The binder covers a mostly helical face of the target, where leucine, valine and methionine side chains make a greasy strip edged by glutamates and arginines. The target is an HRDC domain-containing protein from Mucilaginibacter, and the stretch used here may be only one of its domains. The binder is a nanobody. Everything below, structures and shifts in binding alike, is a model's forecast and not a laboratory observation.

Target sequence: KALNARPNEEFFQLLLVWREARAAENGVMPNMLLSEQTAATIAEKLPGTLKALSGIKGVGAQKANQHGPELIAMIRVYQQELLGIDTEQGSLF

Starting nanobody: QVQLVETGGGLVQPGGSLRLSCTASGFTFSNYYTTWYRQAPGKQRELVAVIASGTNAANYTDSVRGRFTISRDNTKNMVYLQMNSLKPEDTAVYYCNVVSSASWGQGTQVTVSS

Numbering simply runs along each chain as shown. In the starting model, three nanobody loops share the work. From CDR1, Tyr33 lies against the target's Leu14, Met74 and Val77 and hydrogen-bonds to its Glu81. CDR2 runs along the target's Ala73, Arg76, Gln80 and Glu81. CDR3 sits over the target's Val17, Ala21, Arg22 and Glu25, helped by framework Trp104, which hydrogen-bonds to Glu25. This design is the first running best.

## Variant 1: Ser101→Ile

This CDR3 mutation leaves predicted affinity about level, and the running best stays in place. Residue 101 bonds to the target's Arg22 through its backbone, and Ile101 keeps that bond. Nearby, Tyr32 gains contact with the target's Val17 while Ser100 loses it. Such small exchanges fit a neutral result.

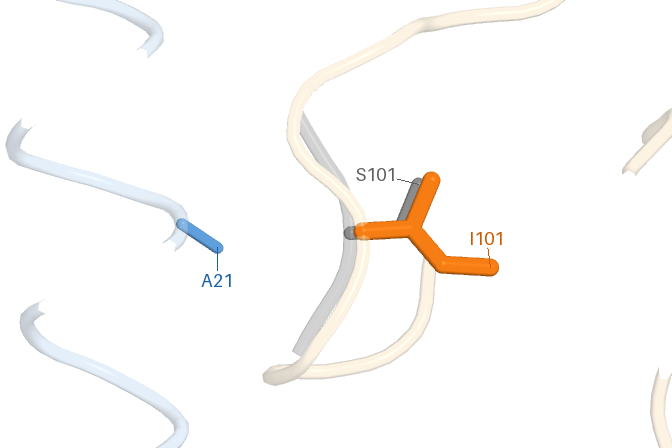
Close-up of Ser101→Ile, old side chain gray and new one orange, with the target's Ala21 in blue. Only one of the repeated predictions is pictured each time, with dashes for its possible hydrogen bonds; the description keeps to bonds found in a majority of the models.

## Variant 2: Ser101→Gly/Ala102→Asn

The pair underperforms in silico and is not carried forward. Gly101 keeps the backbone bond to the target's Arg22, and Asn102 still touches Ala21 and Glu25. However, the binder's Arg45 now sits near Arg22, and Tyr33 loses Met74. The two positive charges may repel, though the model does not show which mutation is to blame.

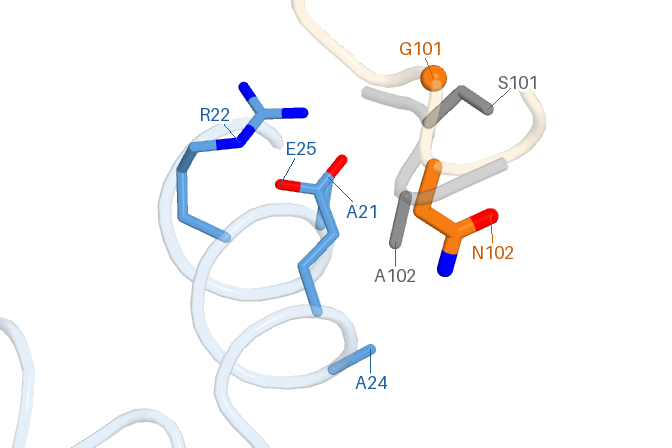
Close-up of Ala102→Asn and Ser101→Gly beside the target's Ala21, Arg22, Ala24 and Glu25.

## Variant 3: Ala102→Leu

This single mutation is predicted to destabilize the complex strongly, so the running best is unchanged. Ala102 fits against the target's Ala21 and Glu25, at the heart of the CDR3 contact. The model cannot place Leu102 with any confidence. A likely reason is size: leucine is much bulkier than alanine, and the space here seems small.

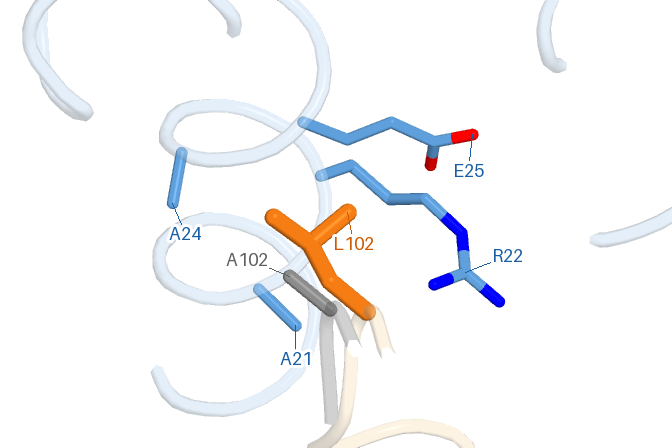
Close-up of Ala102→Leu beside the target's Ala21, Arg22, Ala24 and Glu25.

## Variant 4: Tyr32→His/Thr55→Lys/Asn59→Trp

The modelled interaction gets plainly stronger, and this triple variant becomes the running best. Residue 32 makes no lasting target contact before or after. Lys55 gives up threonine's hydrogen bond to the target's Glu81 and only grazes it. Trp59 covers the same Ala73 and Arg76 as Asn59 did, but offers a broader aromatic surface, which may help. The three mutations are not separated, so none earns the credit alone.

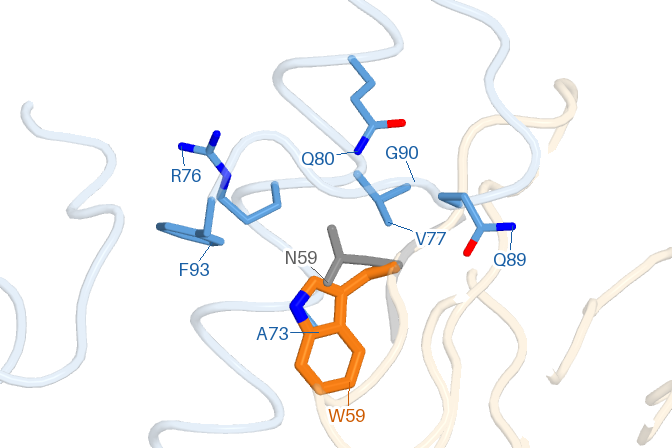
Close-up of Asn59→Trp with the target's Ala73, Arg76, Val77, Gln80, Gln89, Gly90 and Phe93.

## Variant 5: Tyr33→Phe/Ser101→Gly/Ala102→Ser

Predicted affinity falls sharply, and the running best holds. Phe33 keeps the target's Leu14, Met74, Val77 and Tyr78 but, lacking tyrosine's hydroxyl, loses the hydrogen bond to Glu81. Ser102 keeps Ala21 and loses Glu25, while Gly101 retains its backbone bond to Arg22. The lost hydroxyl may contribute, but the three changes cannot be told apart.

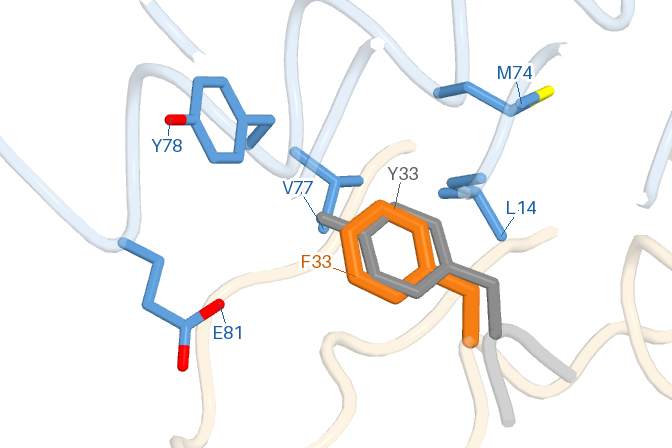
Close-up of Tyr33→Phe with the target's Leu14, Met74, Val77, Tyr78 and Glu81.

## Variant 6: Ala58→Gly

This CDR2 mutation makes no real difference to predicted binding, and the running best carries on. Residue 58 reaches the target's Gln80 through its backbone, and glycine preserves that bond. Since the alanine methyl group has no listed contact of its own, removing it probably costs little.

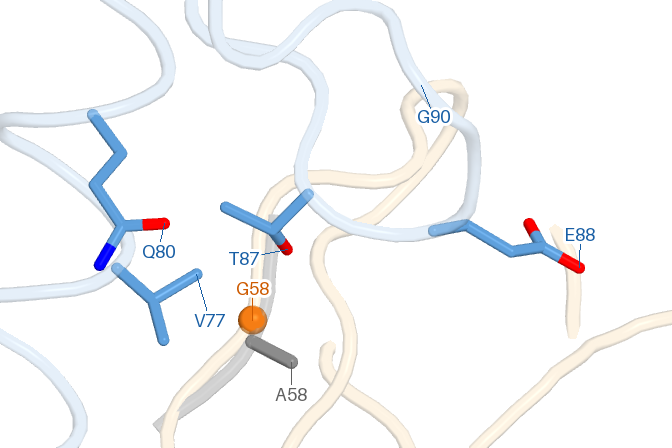
Close-up of Ala58→Gly near the target's Val77, Gln80, Thr87, Glu88 and Gly90.

## Variant 7: Tyr33→Arg

The variant is expected to be a far weaker binder, and it is dropped. Tyr33 fills the greasy strip formed by the target's Leu14, Met74 and Val77, and also bonds to Glu81. Arg33 has no reliable placement in the model. Burying a positive charge against apolar side chains is probably costly, even with an acid close by.

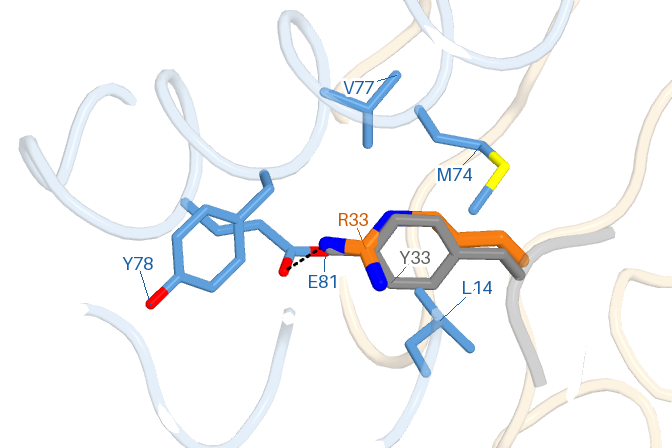
Close-up of Tyr33→Arg with the target's Leu14, Met74, Val77, Tyr78 and Glu81.

## Variant 8: Ala57→Lys/Ser101→Phe

Together these mutations are predicted to destabilize the complex by a wide margin, and the running best remains. Lys57 keeps the target's Gln80 and adds Glu81, an oppositely charged partner. Phe101 keeps the backbone bond to Arg22. The only listed loss is Tyr33's contact with Met74, so the contacts do not explain so large a drop.

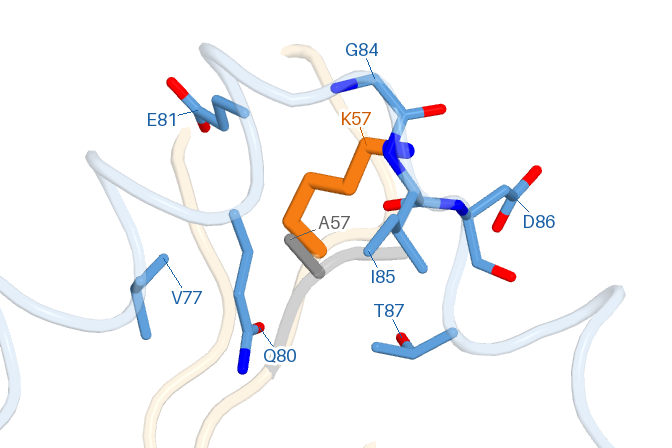
Close-up of Ala57→Lys around the target's Val77, Gln80, Glu81, Gly84, Ile85, Asp86 and Thr87.

## Variant 9: Ala52→Gly/Ala57→Gly

This CDR2 pair outperforms the running best in silico and replaces it. Gly52 only brushes the target's Val77 and Glu81, whereas Ala52 rested on Glu81. Gly57 trades contact with Gln80 for a backbone hydrogen bond to Glu81, and Lys55 gains one too. Tyr33 gives up its own bond to Glu81. Without side chains in the way, the loop's backbone may approach the acid more easily, but the two glycines are not tested apart.

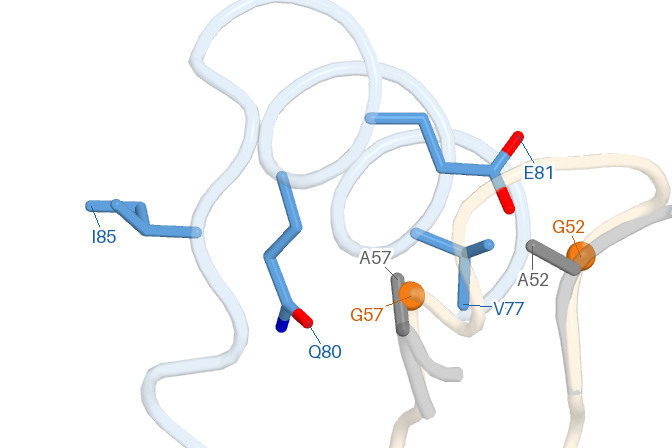
Close-up of Ala57→Gly and Ala52→Gly with the target's Val77, Gln80, Glu81 and Ile85.

## Variant 10: Ser53→Thr/Val99→Gly/Ala102→Pro

The modelled interaction becomes much weaker, and the running best is kept. Thr53 gains hydrogen bonds to the target's Glu81. In CDR3, Gly99 loses valine's contact with Leu14 and Met74 and its backbone bond to Arg22; Ser101 loses its bond to Arg22 as well. Pro102 touches Ala21 and Ala24 but not Glu25. Removing valine's apolar side chain may be part of the cost, although the mutations arrive together.

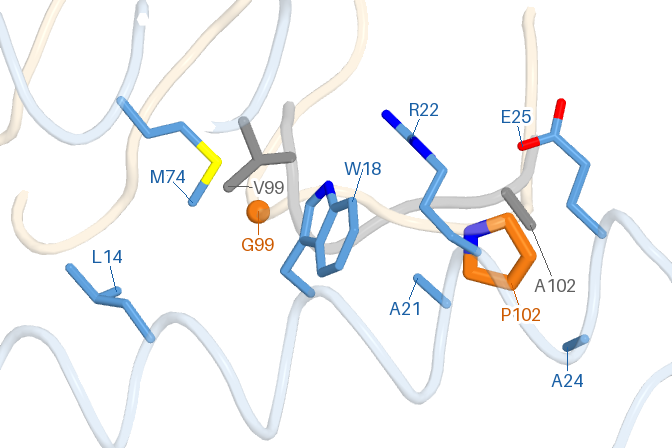
Close-up of Ala102→Pro and Val99→Gly with the target's Leu14, Trp18, Ala21, Arg22, Ala24, Glu25 and Met74.

## Variant 11: Gly54→Glu

Predicted affinity hardly moves, and the running best stays. Gly54 holds the target's Glu81 by a backbone hydrogen bond; Glu54 loses it and merely skims that residue. Losing a bond and bringing two negative charges near each other would be expected to hurt, so the contacts leave this even result unexplained.

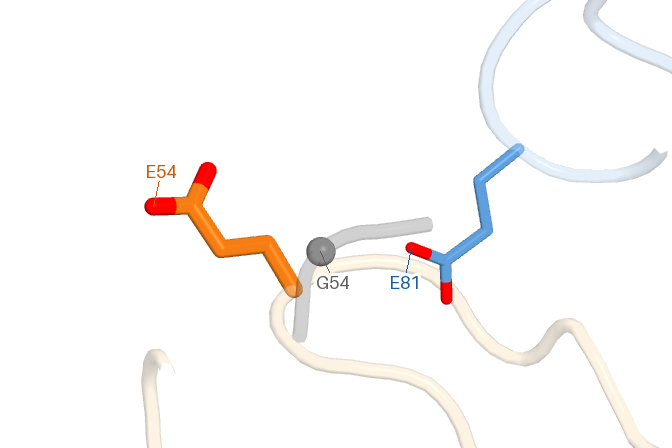
Close-up of Gly54→Glu beside the target's Glu81.

## Variant 12: Gly52→Asp/Ser53→Gly/Gly57→Arg

The trio underperforms heavily in silico and is set aside. Asp52 touches the target's Val77 but brings its negative charge close to Glu81. Gly53 makes no lasting contact. Arg57 reaches Gln80, Glu81 and Gly84, and its side chain bonds to the backbone of Ile85, yet Lys55 loses its backbone bond to Glu81. Repulsion between Asp52 and Glu81 is a plausible contributor, not an isolated cause.

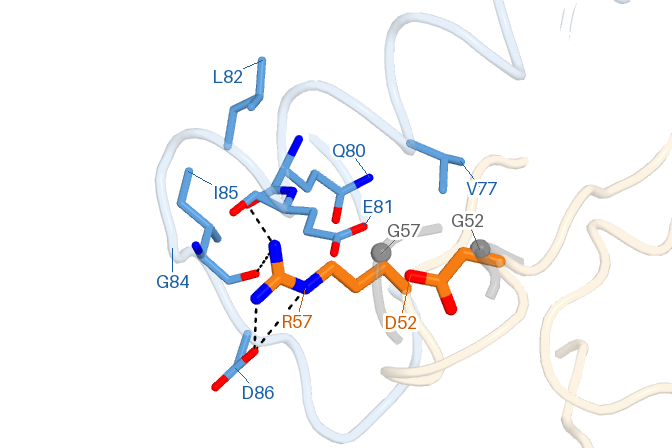
Close-up of Gly57→Arg and Gly52→Asp with the target's Val77, Gln80, Glu81, Leu82, Gly84, Ile85 and Asp86.

## Variant 13: Tyr33→Val

This mutation is predicted to be neutral, so the running best does not change. Tyr33 spans the target's Leu14, Met74, Val77 and Tyr78, while the smaller Val33 keeps only Leu14. Valine is still apolar, which may be why it is tolerated, though the shrinking contact alone would suggest a loss.

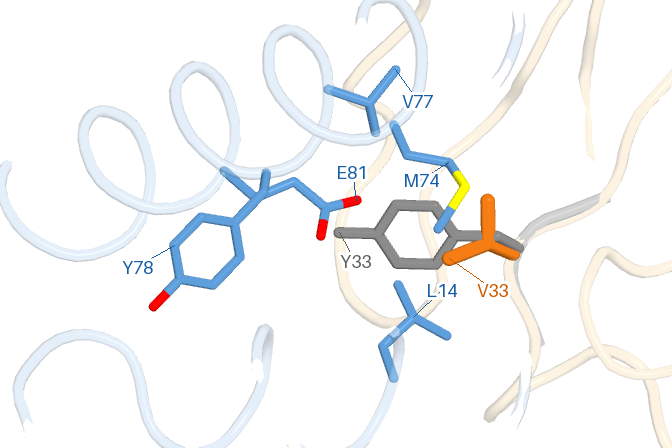
Close-up of Tyr33→Val with the target's Leu14, Met74, Val77, Tyr78 and Glu81.

## Variant 14: Ala58→Ser

Predicted binding stays about the same, and the running best is retained. Ser58 keeps the backbone bond to the target's Gln80 and adds hydrogen bonds to Asp86, one through its hydroxyl-bearing side chain. Arg65 also picks up Glu88. Against this, Lys55 loses its backbone bond to Glu81, which may offset the gains.

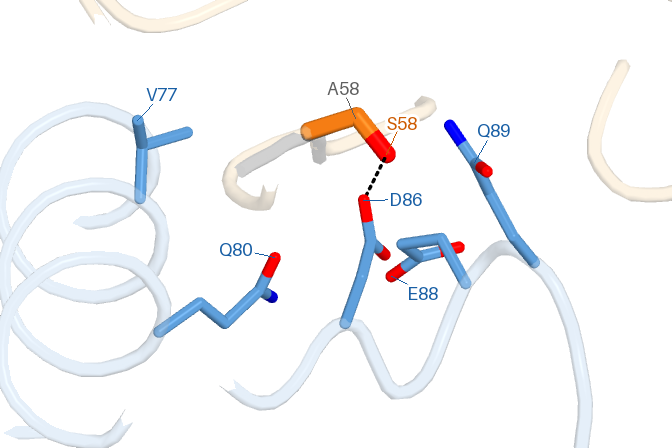
Close-up of Ala58→Ser near the target's Val77, Gln80, Asp86, Glu88 and Gln89.

## Variant 15: Ser101→Ile

On the present background, this mutation is predicted to stabilize the complex plainly, and it becomes the running best. Ile101 loses serine's backbone bond to the target's Arg22 and only skims Ala21, Arg22 and Glu25. Meanwhile Asn97 gains a hydrogen bond to Arg22, and Val99 meets Glu70. The new Asn97 bond may make up for the lost one. The same mutation was neutral on the starting design, so its value seems to depend on its surroundings.

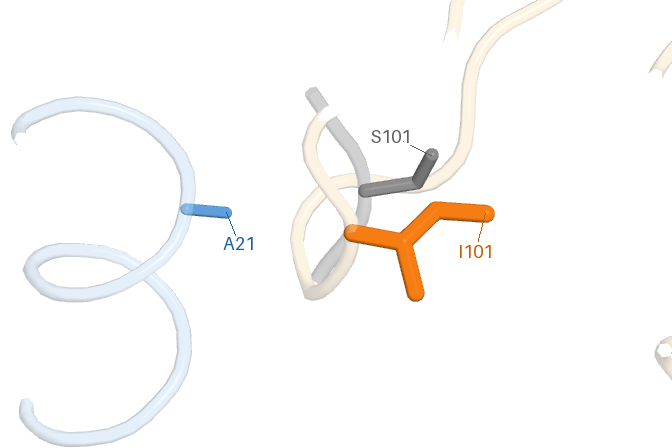
Close-up of Ser101→Ile on the later background, with the target's Ala21.

## Variant 16: Tyr33→Arg/Gly54→Pro

The pair is expected to be a much weaker binder, and the running best stands. Tyr33 now bonds through its side chain to the backbone of the target's Tyr78, and Gly54 through its backbone to Glu81. Neither Arg33 nor Pro54 can be placed dependably. Arginine's charge again seems ill suited to the apolar strip; proline's share is unknown.

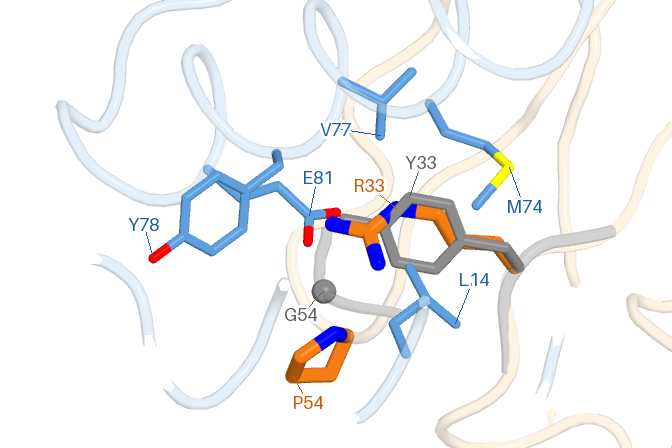
Close-up of Tyr33→Arg and Gly54→Pro, laid onto the earlier design's pose, with the target's Leu14, Met74, Val77, Tyr78 and Glu81.

## Variant 17: Tyr33→His/Ser100→Gly

Predicted affinity drops steeply, and the running best is not replaced. His33 keeps the target's Leu14 and Val77 but loses Met74 and the bond to Tyr78. Gly100 only grazes Val17, where Ser100 sat firmly. Asn97 also loses its bond to Arg22. Histidine is smaller and more polar than tyrosine, which may matter, but Ser100→Gly could share the cost.

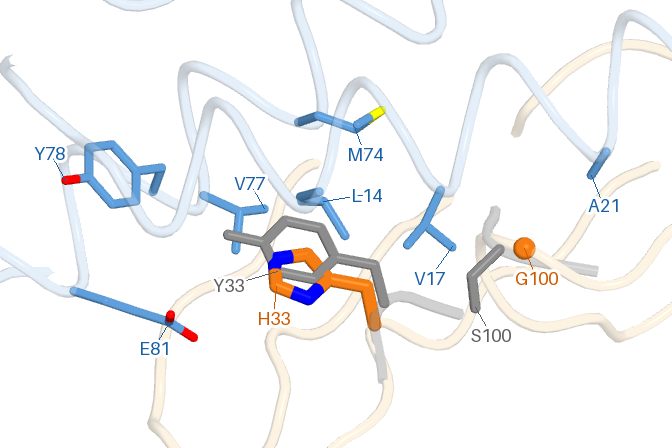
Close-up of Tyr33→His and Ser100→Gly with the target's Leu14, Val17, Ala21, Met74, Val77, Tyr78 and Glu81.

## The overall best

The best design is the one from variant 15, carrying His32, Gly52, Lys55, Gly57, Trp59 and Ile101. It is predicted to bind far more strongly than the starting nanobody.

Final nanobody: QVQLVETGGGLVQPGGSLRLSCTASGFTFSNHYTTWYRQAPGKQRELVAVIGSGKNGAWYTDSVRGRFTISRDNTKNMVYLQMNSLKPEDTAVYYCNVVSIASWGQGTQVTVSS

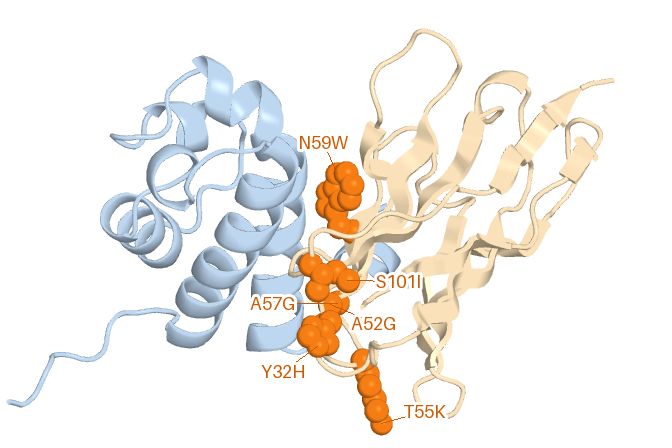
The whole final complex, target pale blue and binder pale orange, with side chains that differ from the start as orange spheres.

## What this target wants from a binder

The predictions favor an apolar or aromatic residue at binder position 33, facing the target's Leu14, Met74 and Val77. Tyrosine serves well and valine is tolerated, while arginine fails both alone and in company. At 102 they favor small alanine against the target's Ala21 and Glu25. Leucine alone is very costly; asparagine, serine and proline appear only in losing combinations.

In CDR2, Trp59 over the target's Ala73 and Arg76, and glycines at 52 and 57 near Glu81, belong to winning sets, though their separate shares are unknown. An acid at 52 is best avoided with caution, since it was tried only in company. Position 58 accepts alanine, glycine or serine, all keeping the backbone bond to Gln80. At 101, isoleucine ranges from neutral to helpful depending on background. Val99 and Ser100 look worth keeping, but their replacements were never tested alone.